The target is a DUF2442 domain-containing protein from an unclassified Aureimonas.

Target sequence: MTYRIQQAHALDNHRLRIVWTDGLTGTVDFERFMRTVPIYAALHDPAVFRDVRLYEYGHSIYWMGPDGCEIDICPDVLRAEIDPDVAAWIDTMASDQNRQSAAE

Starting nanobody, numbered sequentially along the chain: QVQLVESGGGLVQAGGSLRLSCAASGFTRLVWRMEWYRQAPGKEREGVASIRLDGHGTRYADSVKGRFTISRDNAKNTVYLQMNSLKPEDTAVYYCNVEGYSRSLGLRAYWGQGTQVTVSA

Modelled complex:
Amino acid sequence: MTYRIQQAHALDNHRLRIVWTDGLTGTVDFERFMRTVPIYAALHDPAVFRDVRLYEYGHSIYWMGPDGCEIDICPDVLRAEIDPDVAAWIDTMASDQNRQSAAE
Amino acid sequence: QVQLVESGGGLVQAGGSLRLSCAASGFTRLVWRMEWYRQAPGKEREGVASIRLDGHGTRYADSVKGRFTISRDNAKNTVYLQMNSLKPEDTAVYYCNVEGYSRSLGLRAYWGQGTQVTVSA
């Protein structure tokens, strides 16, 4: 599924407020992603995290990293953090990926 | 038991080509991005190429654009790095990195053990 983002704002404590084009609004906590995924380590700098940007068609958010490269995230991951139907769909999709890998 | 199996490294003369493979298995979570990183002796590990498995595209480091191509096998969780017009400065250990998501574990990154690429003058 592909969800589009209308607005994204940085909050304190490494949180994002996200408004989706279908009206869903929620807060995503980035703290644990920053501890576990190396590309997000740059987001510990509050100036970097606060400068969250939206791609032109709202297909995701990104930040500019210290090396000039865009740091982005899958919009389905963002949505799954606040939408239990999407979270369940992702778990189903992950099971299908694992089943396909085992069969081969 | 996430497994990442890198292969395809070796010794090649400048101007030559190599194709690296990274096969990902054992995930109980959505794999959405696979990346290649490299680390030359005495240098920091740097990003080389990435591909989003949700179909939203690829990215390349400026130093490899036009020479390297990342691609995906439609039938498998396997990603390739086609390296053409190799130069001695491409000499490094190349690492596969995989990002996967599940609701219970969140977003995680997994690393392979690396494969050596050596480009002789």
């Amino acid at each position: 599924m592909t969800y589009r983002i209308q607005q994204a704002h940085a909050l304190d404590n490494h949180r994002l407020r996200i408004v989706w084009t279908d009206g869903l609004t929620g807060t995503v906590d980035f703290e644990r992603f920053m501890r576990t995924v190396p590309i997000y380590a740059a987001l510990h700098d509050p100036a970097v995290f606060r400068d969250v940007r939206l791609y032109e068609y709202g297909h995701s958010i990104y930040w500019m990293g210290p090396d000039g490269c865009e740091i982005d995230i899958c919009p389905d991951v963002l949505r799954a953090e606040i939408d239990p139907d999407v979270a369940a769909w992702i778990d189903t999709m992950a099971s299908d990926q694992n089943r396909q890998s085992a069969a081969e | 038991q996430v497994q990442l199996v890198e292969s395809g490294g070796g010794l090649v003369q400048a101007g030559g080509s190599l194709r690296l493979s990274c096969a990902a298995s054992g995930f109980t979570r959505l794999v959405w991005r696979m990346e290649w990183y490299r680390q030359a002796p005495g240098k920091e590990r740097e990003g080389v190429a990435s591909i989003r498995l949700d179909g939203h595209g690829t990215r390349y480091a400026d130093s490899v654009k036009g020479r390297f191509t990342i691609s995906r096998d439609n039938a498998k969780n396997t990603v390739y790095l086609q390296m053409n017009s190799l130069k001695p400065e491409d000499t490094a250990v190349y690492y596969c990195n995989v990002e996967g998501y599940s609701r219970s574990l969140g977003l995680r990154a997994y690393w392979g053990q690396g494969t050596q690429v050596t480009v002789s003058a």

All structures and binding changes here were predicted by computer, not measured.

The first candidate combined Y101H and R103N in the nanobody's CDR3 loop. Tyr101 had nestled against the target's Val77, Ala80 and Ile90 and hydrogen-bonded to Glu81, while Arg103 had touched target Ala87 and formed a salt bridge with Asp91. The pair weakened predicted binding. No reliable pose emerged, but the shorter side chains may have fallen short of those partners.

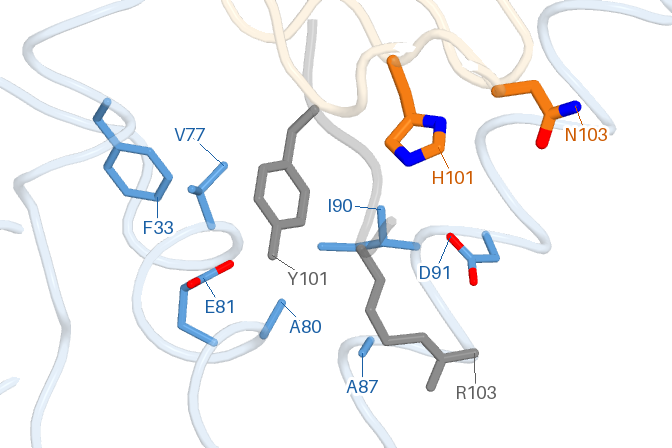
Y101H and R103N laid onto the earlier pose, with old side chains gray, new ones orange, and target residues including Glu81 and Asp91 blue. In every panel, a dashed line is a polar contact in that particular model; the text counts only contacts that most of the models share.

Y101W alone put a larger ring in that tyrosine's place. The variant was predicted to bind about as well as the start and was not kept. Tryptophan reached target Ala87 and preserved the Glu81 hydrogen bond, probably because it also pairs a broad aromatic face with a hydrogen-bond donor.

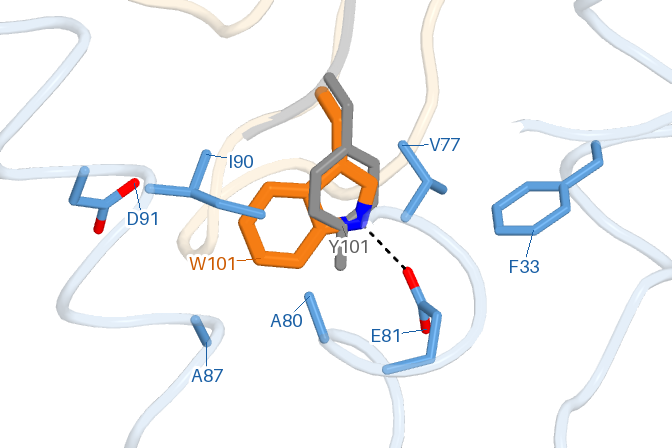
Y101W among target Val77, Glu81, Ala87 and Ile90.

Next came G26K and E99G. Gly26 in CDR1 had grazed target Asn98, and Glu99 in CDR3 had rested on target Val37. Together they made for a worse predicted binder. The pose was uncertain, though stripping away the side chain beside Val37 could have left a gap.

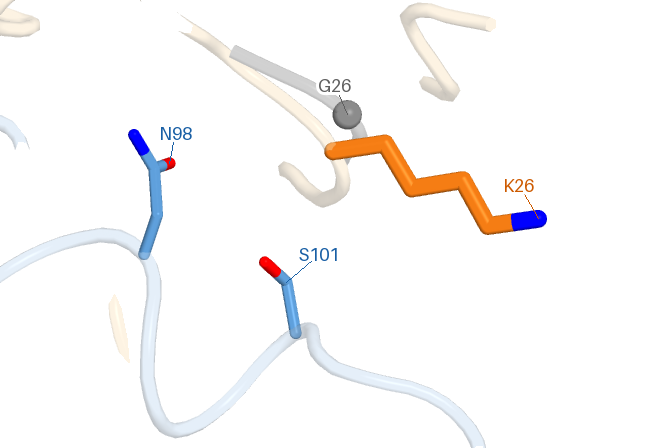
G26K near target Asn98 and Ser101.

Another candidate carried L30R, Y101L, G106T and L107F. Like Tyr101, Leu30 had touched target Ile90, and it also met Met93. Gly106 had skimmed target Arg32 and Phe33, while Leu107 had lain against target Phe33, Val37 and Tyr40. The prediction was a loss of affinity, with no dependable pose. Adding charge beside a greasy patch and removing the aromatic ring at 101 were both plausible costs.

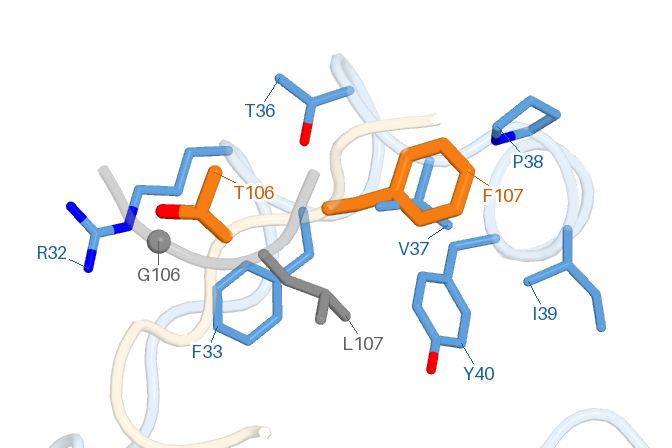
L107F and G106T laid onto the earlier pose, near target Arg32, Phe33 and Tyr40.

F27Y, S102K, G106R and L107Q changed the same Gly106 and Leu107, plus Phe27 and Ser102, which had brushed target Asn98 and Asp91 respectively. These mutations greatly weakened predicted binding. The nanobody could not be placed reliably, but its new arginine may have repelled target Arg32, and glutamine may have suited the nonpolar surface poorly.

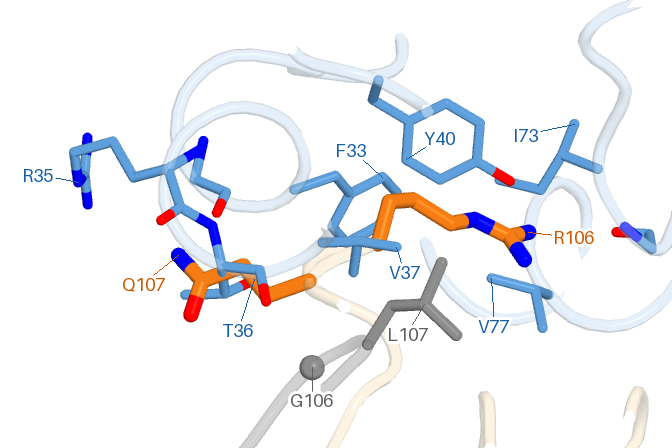
L107Q and G106R laid onto the earlier pose, near target Arg32, Phe33 and Val37.

L107T and R108Y replaced that leucine and its neighbor, which had leaned on target Thr36. All told, the variant was expected to bind more weakly. Its pose was unresolved, though a more polar residue against target Phe33 might have contributed.

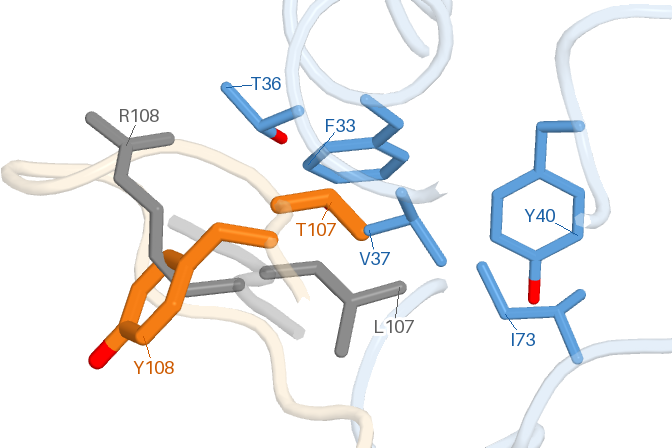
L107T and R108Y laid onto the earlier pose, beside target Phe33, Thr36 and Val37.

G106M added a side chain where glycine had only just reached target Arg32 and Phe33. It made for a far worse predicted binder. With no trustworthy pose, the cause remained a guess: there may be no room here, or the loop may need backbone angles that glycine adopts most easily.

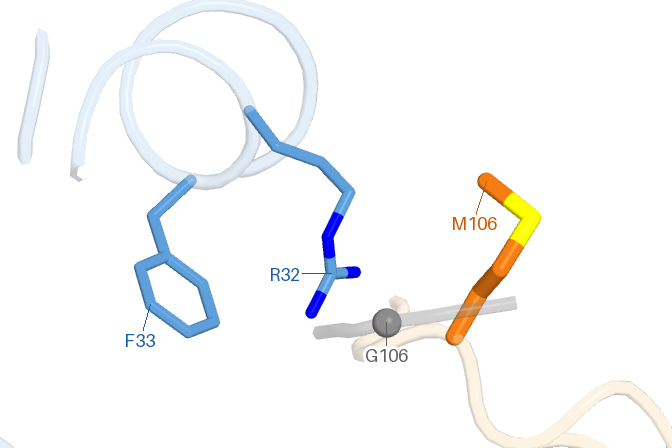
G106M beside target Arg32 and Phe33.

In CDR2, R52I replaced an arginine that had formed a salt bridge with target Asp72. Predicted affinity hardly moved, so the start remained the best design so far. Isoleucine found no lasting contact, and the bridge from binder Arg103 to target Asp91 also disappeared. Both bridges seemed dispensable, perhaps because water competes well for such charges.

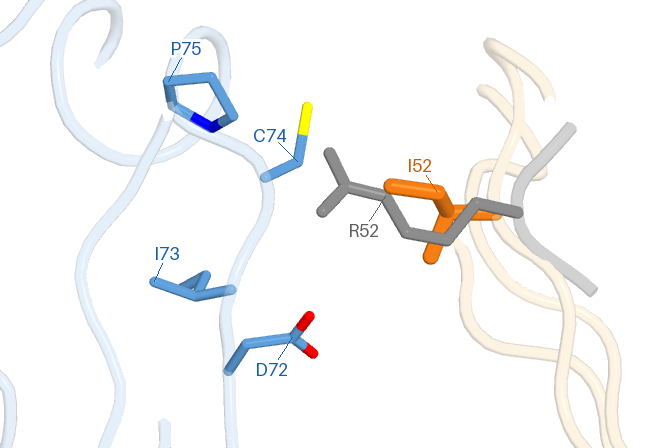
R52I near target Asp72 and Cys74.

L30F enlarged the CDR1 leucine lying on target Ile90 and Met93. It strengthened predicted binding and was carried forward. Phenylalanine kept those partners and added Ala94 and Gln97, suggesting that its ring covered more of the target helix. Binder Trp32 and Tyr101 also gained packing against target Val77 and Phe33 respectively, although Arg103 lost its salt bridge.

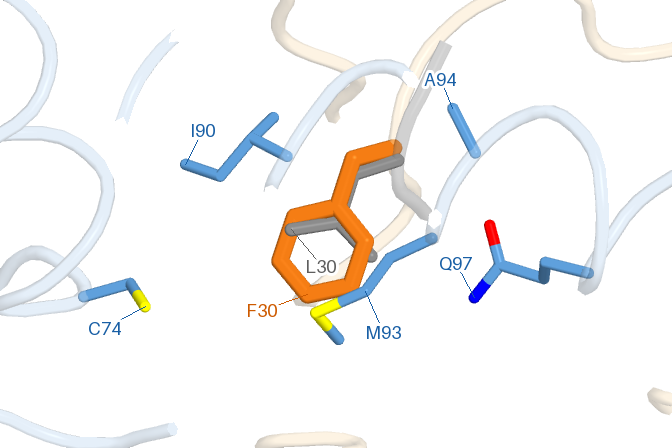
L30F against target Ile90, Met93, Ala94 and Gln97.

F30L and R103Y then undid that mutation and replaced an arginine that had hydrogen-bonded to the target backbone at Ala80 and Glu81. The variant was predicted to bind much like the best design so far and was set aside. Leucine held the ring's contacts, and Tyr103 made backbone hydrogen bonds to target Arg32 and Asp91. Binder Arg33 lost hydrogen bonds to target Tyr40 and Asp72, so gains and losses may have cancelled.

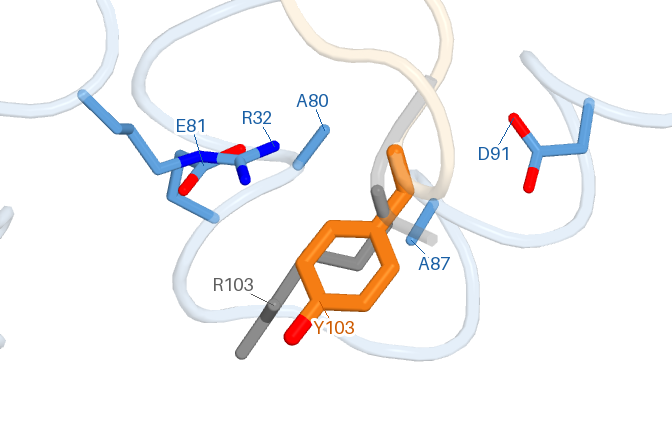
R103Y near target Arg32, Glu81, Ala87 and Asp91.

Y101L and S102D altered the tyrosine bonded to target Glu81 and the serine beside target Asp91. They made for a much worse predicted binder, without a settled pose. Leucine's side chain cannot donate that hydrogen bond, and aspartate may have been repelled by Asp91.

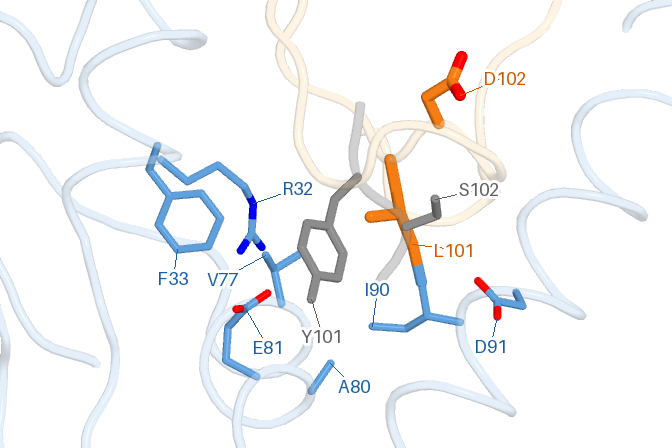
Y101L and S102D near target Glu81, Ile90 and Asp91.

L107P swapped out the leucine on target Phe33, Val37 and Tyr40. The prediction was an affinity gain, and the mutation joined L30F. Proline sat against target Arg32 and Phe33 and retained a backbone hydrogen bond to Thr36, while binder Glu35 and Tyr37 picked up contacts with target Ile39. A compact nonpolar residue may have let the loop settle more favorably.

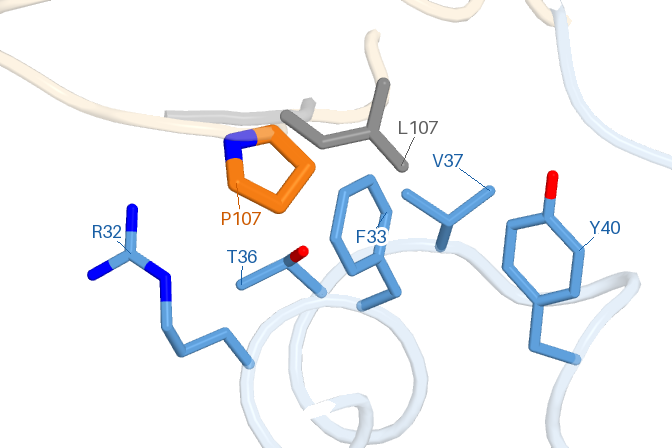
L107P beside target Arg32, Phe33 and Thr36.

F30L was then paired with D54S. Phe30 had covered target Val77, Ile90, Met93 and Gln97, while Asp54 had grazed target Cys74 and Pro75. The pair weakened predicted binding. Leucine held only Ile90 and serine had no steady partner, so reduced packing was a likely cause.

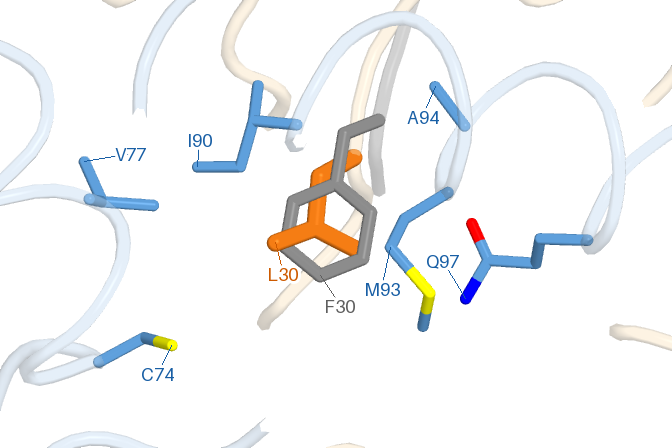
F30L near target Val77, Ile90, Met93 and Gln97.

F27K and G106V changed a phenylalanine whose backbone had bonded to target Asn98, and the glycine next to target Arg32. Overall, the variant was expected to bind far more weakly. No clear pose emerged, but the result fit the idea that binder position 106 tolerates side chains poorly.

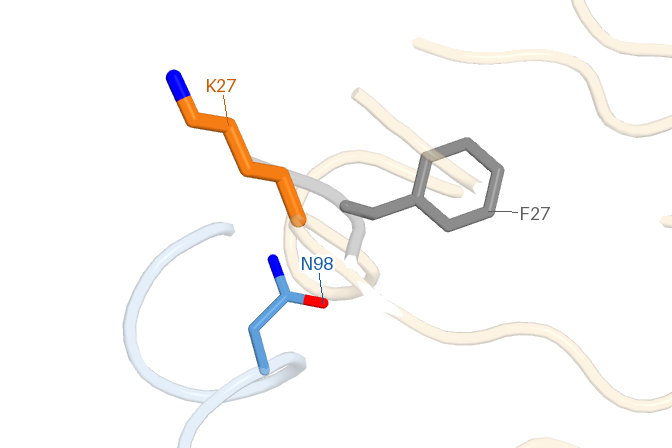
F27K laid onto the earlier pose, beside target Asn98.

R29S and F30L replaced an arginine that had lightly touched target Ala94, Gln97 and Asn98, along with the neighboring ring on that helix. They made for a better predicted binder, and both were kept. Serine stayed peripheral, while leucine this time reached target Ile90, Met93, Ala94 and Gln97. Binder Asp54 and Asn77 gained contacts as others were lost. Removing the arginine may have helped CDR1 settle, but the contacts offered no clear explanation.

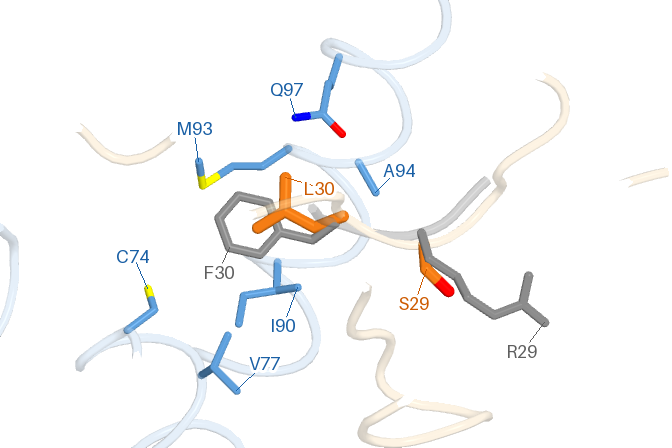
F30L and R29S near target Ile90, Met93, Ala94 and Gln97.

L30F, N97L, Y101W and P107V came together. Leu30 had lain along that helix, Asn97 had touched target Pro38, Tyr101 had bonded to target Glu81, and Pro107 had met target Arg32 and Phe33. Predicted affinity rose, making this the best design so far. Phe30 kept leucine's partners, Leu97 offered Pro38 a nonpolar surface, and Trp101 added target Ala87 while retaining the Glu81 bond. The backbones of binder Val107 and Leu105 bonded to target Arg32, and binder Glu99 bonded to target Tyr40. Better hydrophobic matching and new hydrogen bonds probably helped, though no single mutation could be credited.

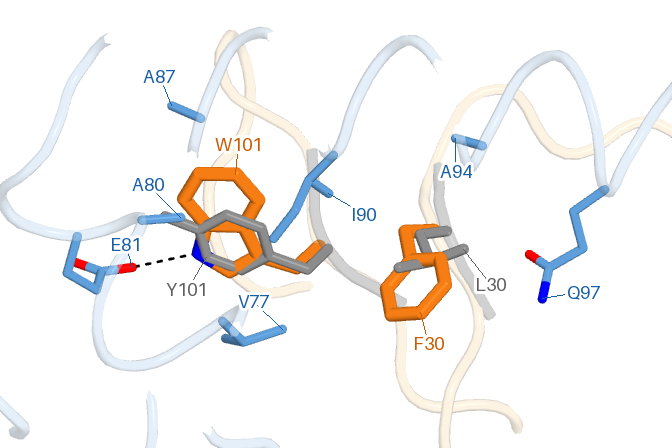
Y101W and L30F against target Glu81, Ala87, Ile90 and Gln97.

Another candidate combined V31I, R103F, L105V and A109L. The backbones of Val31 and Leu105 had bonded to target Gln97 and Arg32 respectively, Arg103 had bridged to target Asp91, and Ala109 had touched target Thr36. The set sharply weakened predicted binding. Ile31 and Val105 kept their bonds and Leu109 added target Val37, but Phe103 lost target Asp91 and Ala88, and binder Glu99 lost target Tyr40. Since the Asp91 bridge had seemed dispensable earlier, a wider disturbance of CDR3 may have mattered more.

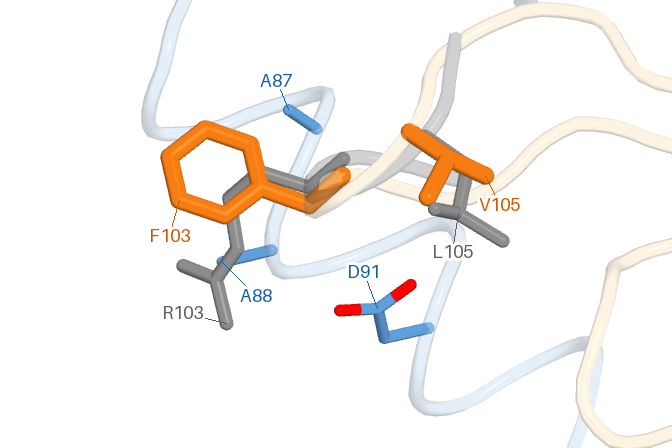
R103F and L105V, with target Ala87, Ala88 and Asp91.

The best design overall carried R29S, L30F, N97L, Y101W and L107V, and was predicted to bind far better than the start.

Final sequence: QVQLVESGGGLVQAGGSLRLSCAASGFTSFVWRMEWYRQAPGKEREGVASIRLDGHGTRYADSVKGRFTISRDNAKNTVYLQMNSLKPEDTAVYYCLVEGWSRSLGVRAYWGQGTQVTVSA

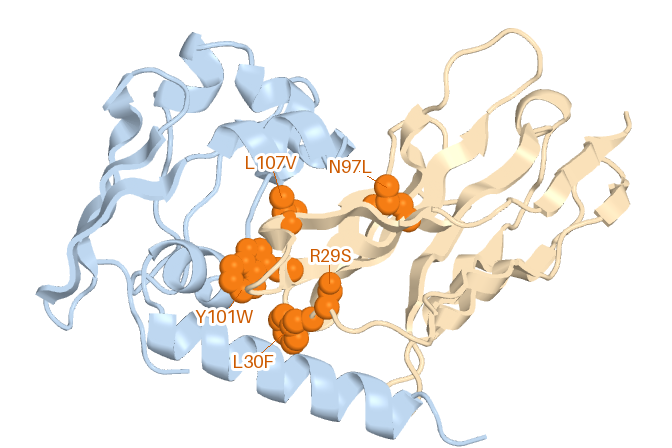
The final complex, with the target pale blue, the nanobody pale orange and the mutated side chains as orange spheres.

For this target, the predictions favored nonpolar packing supported by hydrogen bonds. Binder position 101 suited a large aromatic donor, tyrosine or tryptophan, that covered target Val77 and Ile90 while bonding to Glu81. Position 30 suited a hydrophobic residue against target Ile90 and Met93, with phenylalanine ahead in the only isolated comparison. Compact proline or valine at 107 did well beside target Phe33, while binder Ser29 and Leu97 appeared in improved designs only alongside other mutations.

The salt bridges from binder Arg52 and Arg103 looked less important. The predictions argued against replacing Gly106 and, on evidence from combined mutations only, against leucine or histidine at 101 and polar or bulky aromatic side chains at 107.